# A nanobody against a LuxR-family regulator

The target is a LuxR-family regulatory protein from Fodinibius, or possibly one domain of it.

Target sequence: MDREQKSSNQPSEKYTQALLKLSSREGEVLKLIIEDKTTSEIANDLHLSVRTIENHRYRICKKLNLRGRGALKRWIENVKSSTS

Starting nanobody, numbered sequentially along the chain: QVQLQESGGGLVQAGGSLRLSCAASGHPLYVYTVGWFRQAPGKEREFVGAIEILGTSTSYADSVKDRFTISRDNAKNTVYLEMNNLKPEDTAVYYCAAAYPLYKGRRDSSAYAYWGQGTQVTVSS

A model of the two together, with the target as the first chain:
């Protein structure tokens, strides 16, 4: 039973701590990824190229010490479930 | 931990304007959703409006829409509530509050982890 954040929609402090490490634009990209936007959708929403969004995703991973394929996705899933 | 202090309350005539400030220490306010709530005597605390993290996305209770505006000044680590065309029914203690991002139900006071002490606004006829 996933009850750590059961009746509360409270996100983990991990997201707040991540935002403190990121630039404003990186934070905005991360927010849109957490909202389940695709890279294409984010590029369109921010009026940037897909390559630019991919570069932002890379920098987010570096600043958050997330290594390997799928690490960011797993981190986001953890933040949304507040399982820590 | 973030600590919040409201200021700017007072007595104002109906039709007048007032700007409240929510100053923060400990953490930057831009990493939280910041909400304004108010409580009139004998009534339950009610949602006034909120501003989301990082940007300027705002939402308001219907009763204050188009009269109240929330803004932020990140350099001063402060969120403002600008209240225009004030009415006697706006009389209340106004509170600012901070919620972690992704918390649902941001119109519900239970969503907010950190609270200021409140500032009184009194609108006379």
């Amino acid at each position: 039973m996933d009850r750590e954040q059961k009746s509360s929609n409270q996100p983990s402090e991990k997201y707040t701590q991540a935002l403190l490490k990121l630039s404003s634009r990186e934070g905005e990209v991360l927010k849109l990824i957490i909202e389940d936007k695709t890279t294409s959708e984010i590029a369109n929403d921010l009026h940037l190229s897909v390559r630019t969004i991919e570069n932002h995703r890379y920098r987010i991973c570096k600043k958050l010490n997330l290594r390997g394929r799928g690490a960011l996705k797993r981190w986001i899933e953890n933040v949304k479930s507040s399982t820590s | 931990q973030v600590q919040l202090q409201e200021s700017g309350g007072g007595l104002v005539q109906a039709g007048g304007s007032l700007r409240l400030s929510c100053a923060a220490s400990g953490h930057p306010l831009y990493v939280y959703t910041v909400g304004w709530f108010r409580q009139a005597p004998g009534k339950e605390r009610e949602f006034v409006g909120a501003i989301e993290i990082l940007g300027t996305s705002t939402s308001y209770a219907d009763s204050v829409k188009d009269r109240f505006t929330i803004s932020r000044d990140n350099a001063k680590n402060t969120v403002y509530l600008e209240m225009n065309n004030l009415k006697p029914e706006d009389t209340a203690v106004y509170y600012c509050a901070a919620a972690y991002p992704l918390y649902k139900g941001r119109r519900d006071s239970s969503a907010y982890a950190y609270w200021g002490q409140g500032t009184q606004v009194t609108v006379s006829s």

All structures and binding effects here are computed, not measured.

## The CDR loops and the target's charged residues

Round 1 makes the swaps I53S/L54V/S57D/Y100K. In CDR2, I53 rests against the target's Y15 and K31, L54 covers its L19, G27 and E28, and S57 has no steady partner. In CDR3, Y100 lies on the target's P11, E13 and T16. The variant is predicted to bind better than the starting design and becomes the reference, the best design so far, on which new swaps are made.

D57 forms a salt bridge with the target's K31, and K100 forms another with its E13. S53 only grazes the target, while V54 keeps the old leucine's contacts and adds packing and a backbone hydrogen bond to the target's K31. Charge pairing probably helps, although no swap can be credited alone.

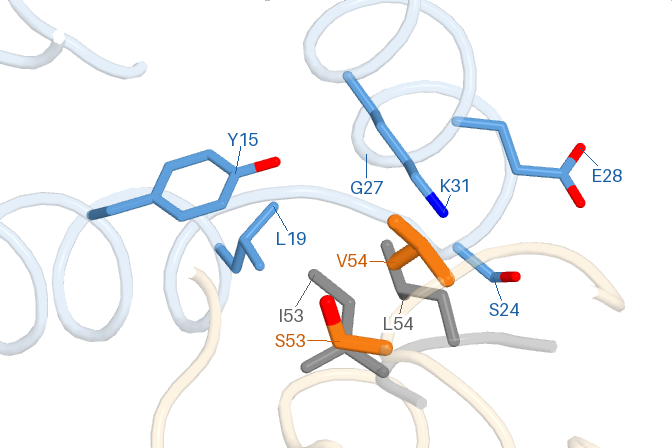
L54V and I53S near the target's Y15, L19, E28 and K31, with old side chains gray, new ones orange and target residues blue. Each close-up shows one of several predicted models, with close polar atoms joined by dashes; only those that persist from model to model count as bonds in the text.

Round 2 tries Y30N/Y32H/G55R. Y30, in CDR1, hydrogen-bonds to the backbone of the target's L22 and lies against its S23 and S24. Y32 has no steady contact, and G55 brushes the target's E28. Predicted binding is reduced, so the reference stays.

R55 gains a salt bridge with the target's E28, but N30 and H32 hold nothing. The pose shifts: H27 and V31 leave the target's L20, and D57 loses its salt bridge. The new ion pair and some fresh packing elsewhere apparently cannot repay these losses.

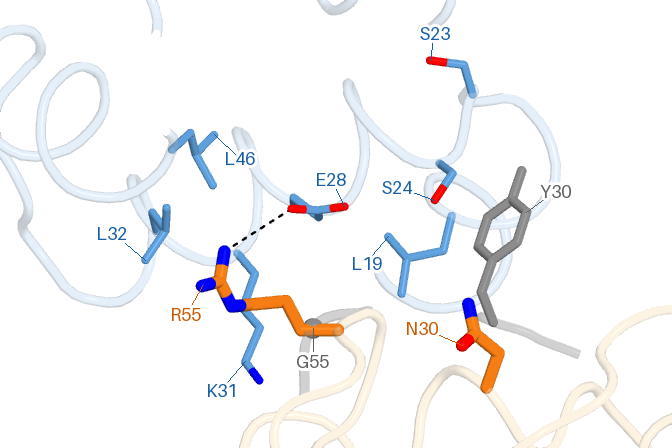
Y30N and G55R beside the target's S23, S24, E28 and K31.

Round 3, T56D/D108R, changes a CDR2 and a CDR3 residue, neither in steady contact with the target. The pair is predicted to improve binding and joins the reference. The new side chains make no steady contact either, so contacts do not explain the gain.

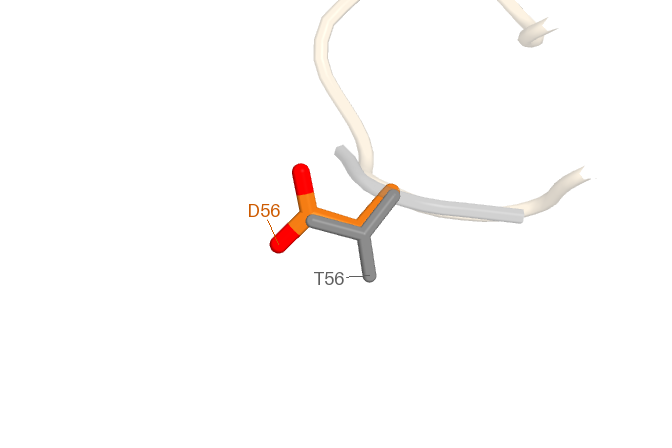
T56D, with no target residue close enough to draw.

## The surface from Y15 to K31 and the CDR3 tip

Round 4 is H27Y/V31L/Y103F. H27 touches the target's L20, V31 sits on its L19 and L20, and Y103 now reaches its I34, V79, K80 and T83. Predicted affinity is far lower, and the swaps are dropped. The model cannot place this variant with confidence, so there are no new contacts to read. Larger side chains may crowd the target's leucines even when the swaps look conservative.

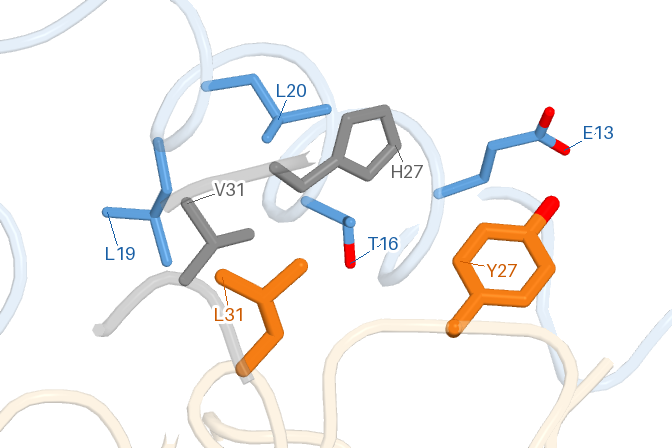
V31L and H27Y near the target's T16, L19 and L20.

In round 5, E52Y/V54Y/P101Y replaces a glutamate that skims the target's K31, a valine on its G27, E28 and K31, and a proline on its Y15, T16 and L19. The variant is predicted to bind much worse and is set aside. No reliable pose emerges, perhaps because tyrosine rings are too bulky where compact residues fit.

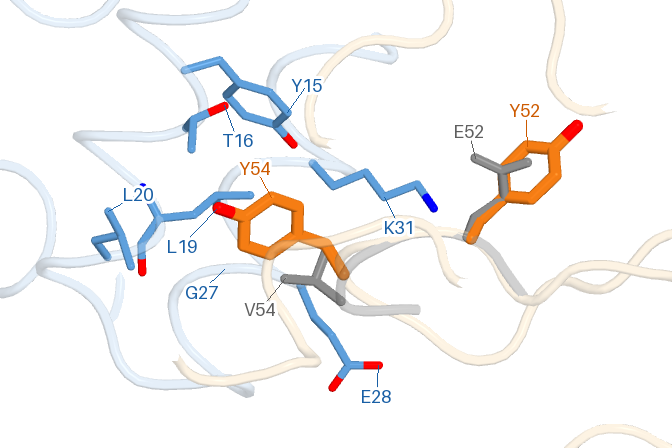
V54Y and E52Y, laid onto the earlier pose, near the target's L19, G27, E28 and K31.

Round 6 combines S53W/V54K/Y103N. S53 now has a backbone hydrogen bond to the target's K31, with V54 packed alongside, and Y103 contacts the target's patch around V79. By the model, this variant is far less likely to bind, and the reference stands. Its placement is uncertain, but tryptophan may overfill the space, and lysine could repel the target's K31.

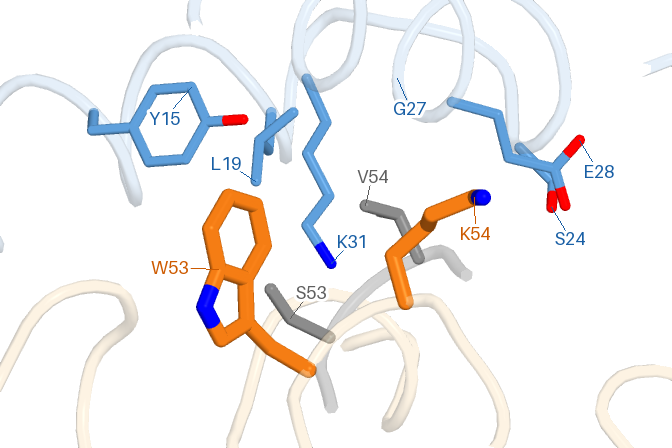
V54K and S53W near the target's Y15, E28 and K31.

Round 7 pairs T33D/Y103R. T33 has no steady partner, while Y103 lies on the target's I34, V79, K80 and T83. Predicted binding is essentially unchanged, and the reference is kept. Neither new residue makes steady contact, and P101 loses the target's L19. The tyrosine's packing therefore seems dispensable, which casts more suspicion on the other swaps in rounds 4 and 6.

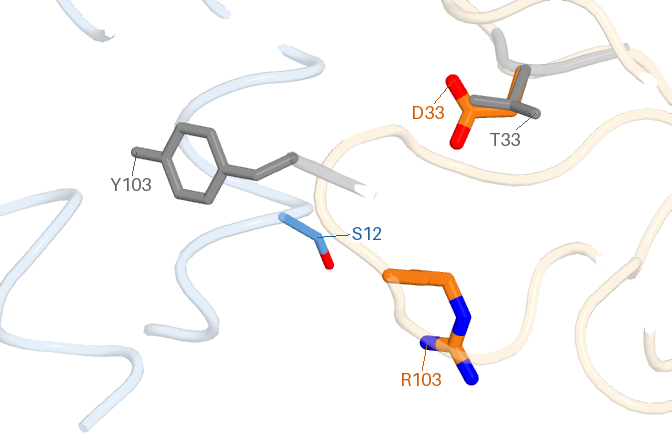
Y103R and T33D near the target's S12, with the old binder laid onto the new pose.

Round 8 tests V54Y/G55A/K100R/Y103L. V54 and G55 meet the target around E28, K100 pairs with its E13, and Y103 touches its V79 patch. The set is predicted to impair binding severely and is discarded. No dependable pose is found. Arginine preserves the charge at 100, so added bulk in CDR2 is a plausible cause, though unproven.

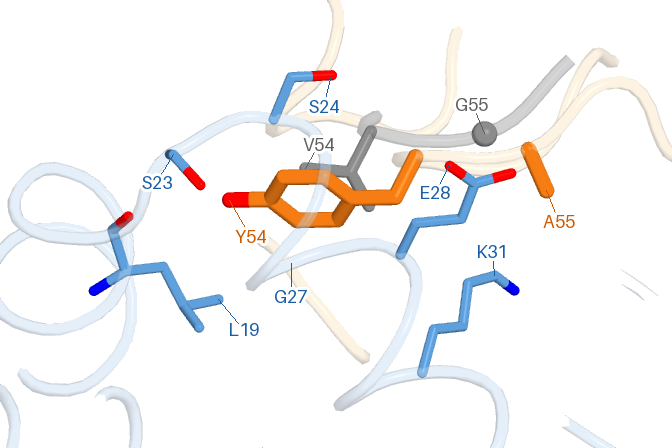
V54Y and G55A beside the target's G27, E28 and K31.

Round 9 brings S53K/G55R/D57N/P101N. S53 and D57 both hold the target's K31, although D57 also sits near its like-charged E35. G55 grazes the target's E28, and P101 rests on its Y15, T16 and L19. Predicted affinity is much lower, leaving the reference in place. The pose is unresolved. Removing an acid and adding two bases near a target lysine probably works against the charge pairing, and losing proline may loosen CDR3.

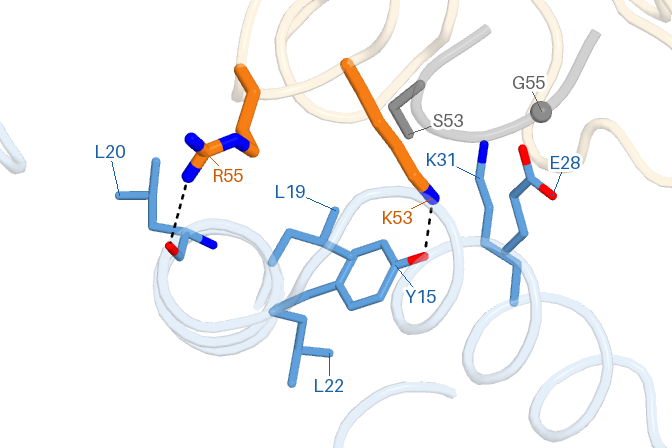
S53K and G55R near the target's Y15, L19, E28 and K31.

Round 10, S53W/G55Y, replaces the serine whose backbone bonds to the target's K31 and the glycine beside its E28. This variant is predicted to bind far worse and is not kept. The model finds no convincing arrangement. With both swaps in CDR2, the result suggests that this loop cannot house the two rings together.

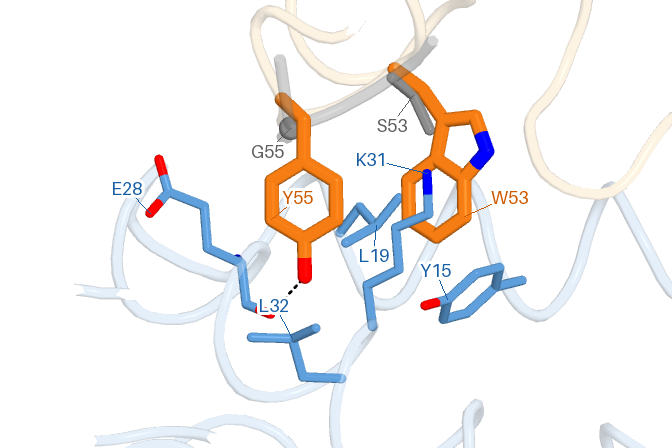
S53W and G55Y near the target's Y15, E28 and K31.

Round 11 makes V31F/S53P/Y103S, affecting contacts with the target's L19 and L20, its K31, and its V79 patch, respectively. Predicted binding is sharply reduced, and the reference holds. The pose is again in doubt. Phenylalanine may fit the leucine surface poorly, and proline could distort the CDR2 backbone.

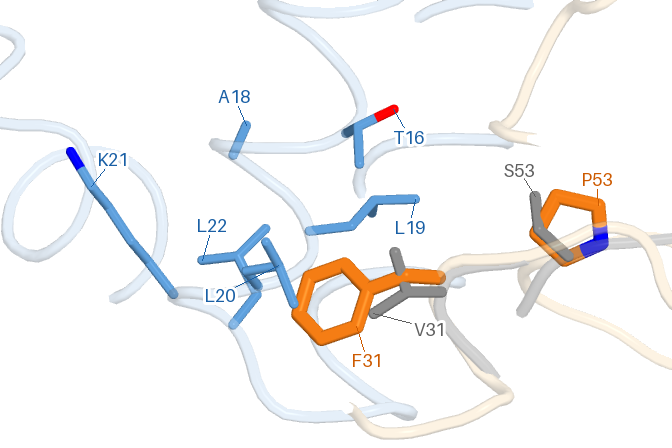
V31F and S53P, laid onto the earlier pose, near the target's T16, L19 and L20.

Round 12 is V31G/S53N/V54A/P101I. V31 covers the target's L19 and L20, S53 and V54 meet its K31, and P101 lies along its Y15, T16 and L19. The model rates the variant much less likely to bind, so it is dropped. It has no trustworthy pose. Trimming the valines probably removes useful packing; since enlarging them also accompanies losses, these sites may need a close fit in size.

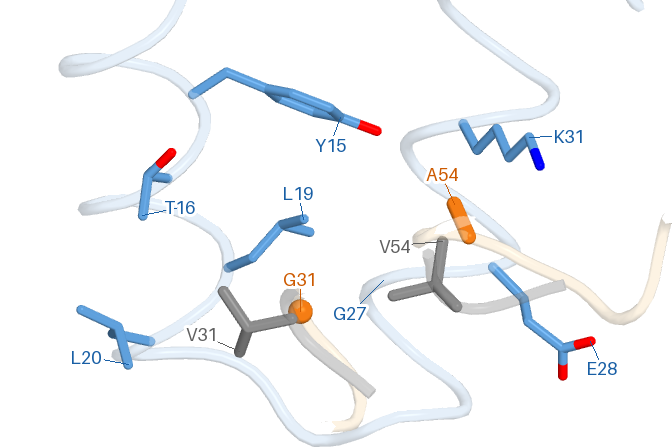
V54A and V31G, laid onto the earlier pose, near the target's L19, L20, G27 and K31.

## CDR1 and the flanks of the interface

Round 13 tries L29A/A113D, in CDR1 and CDR3, where neither residue steadily touches the target. Predicted affinity is higher, and both swaps enter the reference. A29 and D113 make no steady contact either. An effect on loop shape or overall charge is possible, but the contacts offer no explanation.

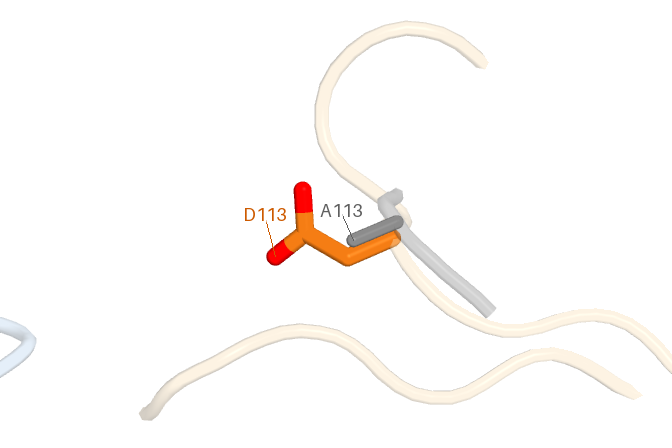
A113D, with no target residue near enough to show.

In round 14, H27R/P28D/Y32F/E52S changes H27, which lies on the target's L20, and three residues that only brush the target, at L20, T16 and K31 respectively. The swaps are predicted to impair binding greatly and are abandoned. No pose is credible. Charged side chains may suit the target's hydrophobic L20 poorly, and an acid near its K31 is also lost.

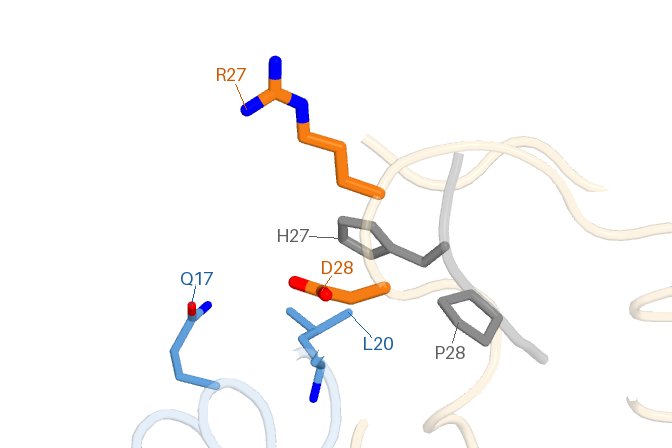
H27R and P28D, laid onto the earlier pose, beside the target's Q17 and L20.

Round 15 pairs Y30D/Y103H. Y30 bonds to the backbone of the target's L22 and covers its S23 and S24, while Y103 has no steady contact in the current reference. Predicted binding is greatly reduced, and the reference remains.

D30 hydrogen-bonds to the target's S24, but the ring's packing and the bond to L22 are gone, as is a bond from the binder's framework N74 to S24. H103 has no steady partner. Together with round 2, this points to Y30 as a likely anchor that short polar residues cannot replace.

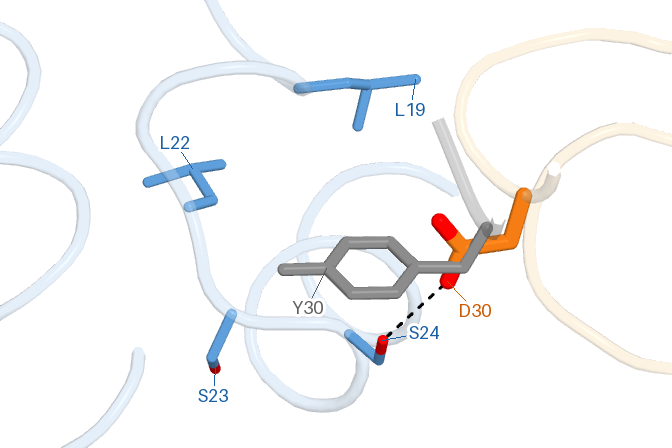
Y30D beside the target's L22, S23 and S24.

Round 16 tests V31Q/G55H, replacing the valine on the target's L19 and L20 and the glycine next to its E28. The variant is predicted to bind much worse and is left behind. The model cannot settle on a pose. Polar glutamine is probably a poor match for leucines, and position 55 may need glycine's small size or backbone freedom.

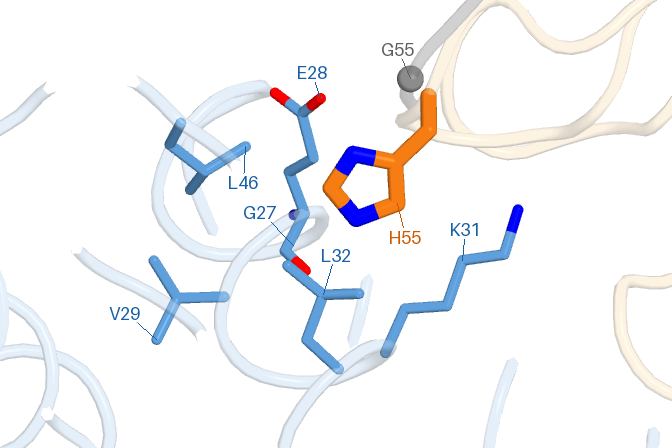
G55H, laid onto the earlier pose, near the target's G27, E28, K31 and L32.

Round 17 combines T33D/A99R/Y103R, at positions with no steady target contact in the reference. Predicted binding is improved, and this variant becomes the reference.

R103 settles against the target's S12, while D33 and R99 make no steady contact. E52 gains a salt bridge with the target's K31, and K100 adds contact with its T16, though P101 leaves T16 and L19. The similar round 7 was neutral, so A99R may matter, but L29A/A113D has also been added since then, and the credit is uncertain.

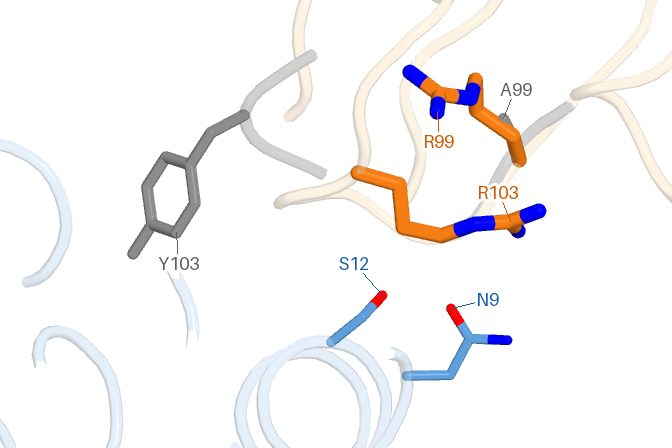
Y103R and A99R near the target's N9 and S12, with the old binder laid onto the new pose.

## The whole interface

The best design overall comes from round 17 and carries I53S/L54V/S57D/Y100K, T56D/D108R, L29A/A113D and T33D/A99R/Y103R. It is predicted to bind far better than the start, with a confidently modelled interface.

Final sequence: QVQLQESGGGLVQAGGSLRLSCAASGHPAYVYDVGWFRQAPGKEREFVGAIESVGDDTSYADSVKDRFTISRDNAKNTVYLEMNNLKPEDTAVYYCAARKPLRKGRRRSSAYDYWGQGTQVTVSS

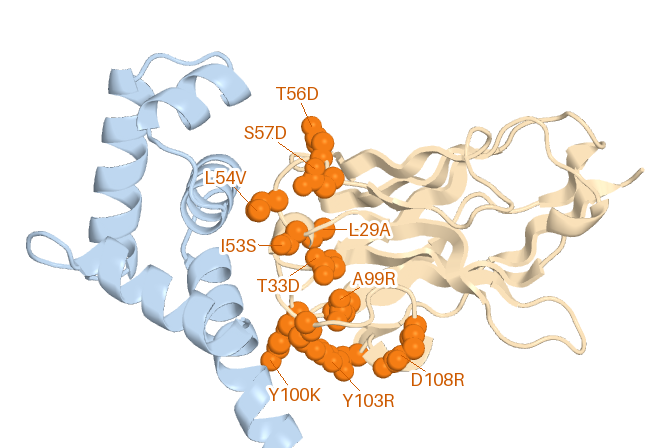
The final complex, with the target pale blue, the binder pale orange and side chains that differ from the start as orange spheres.

The predictions favor a binder that answers this target's charges: acids at 52 and 57 for the target's K31, and lysine at 100 for its E13. They favor a compact CDR2, with S53 and V54 offering backbone hydrogen bonds to the target's K31, and glycine kept at 55. In CDR1, H27 and V31 cover the target's L19–L20 patch, and Y30 supplies both a ring and a hydrogen bond at its L22–S24, helped by framework N74. In CDR3, P101 and L102 give nonpolar contact with the target's Y15, while position 103 accepts arginine.

Because swaps come in groups, the cautions for individual positions are inferences. The predictions argue against aromatic or basic residues at 53–55, short polar residues at 30, resizing V31 or V54, replacing P101, and putting charges next to the target's L20.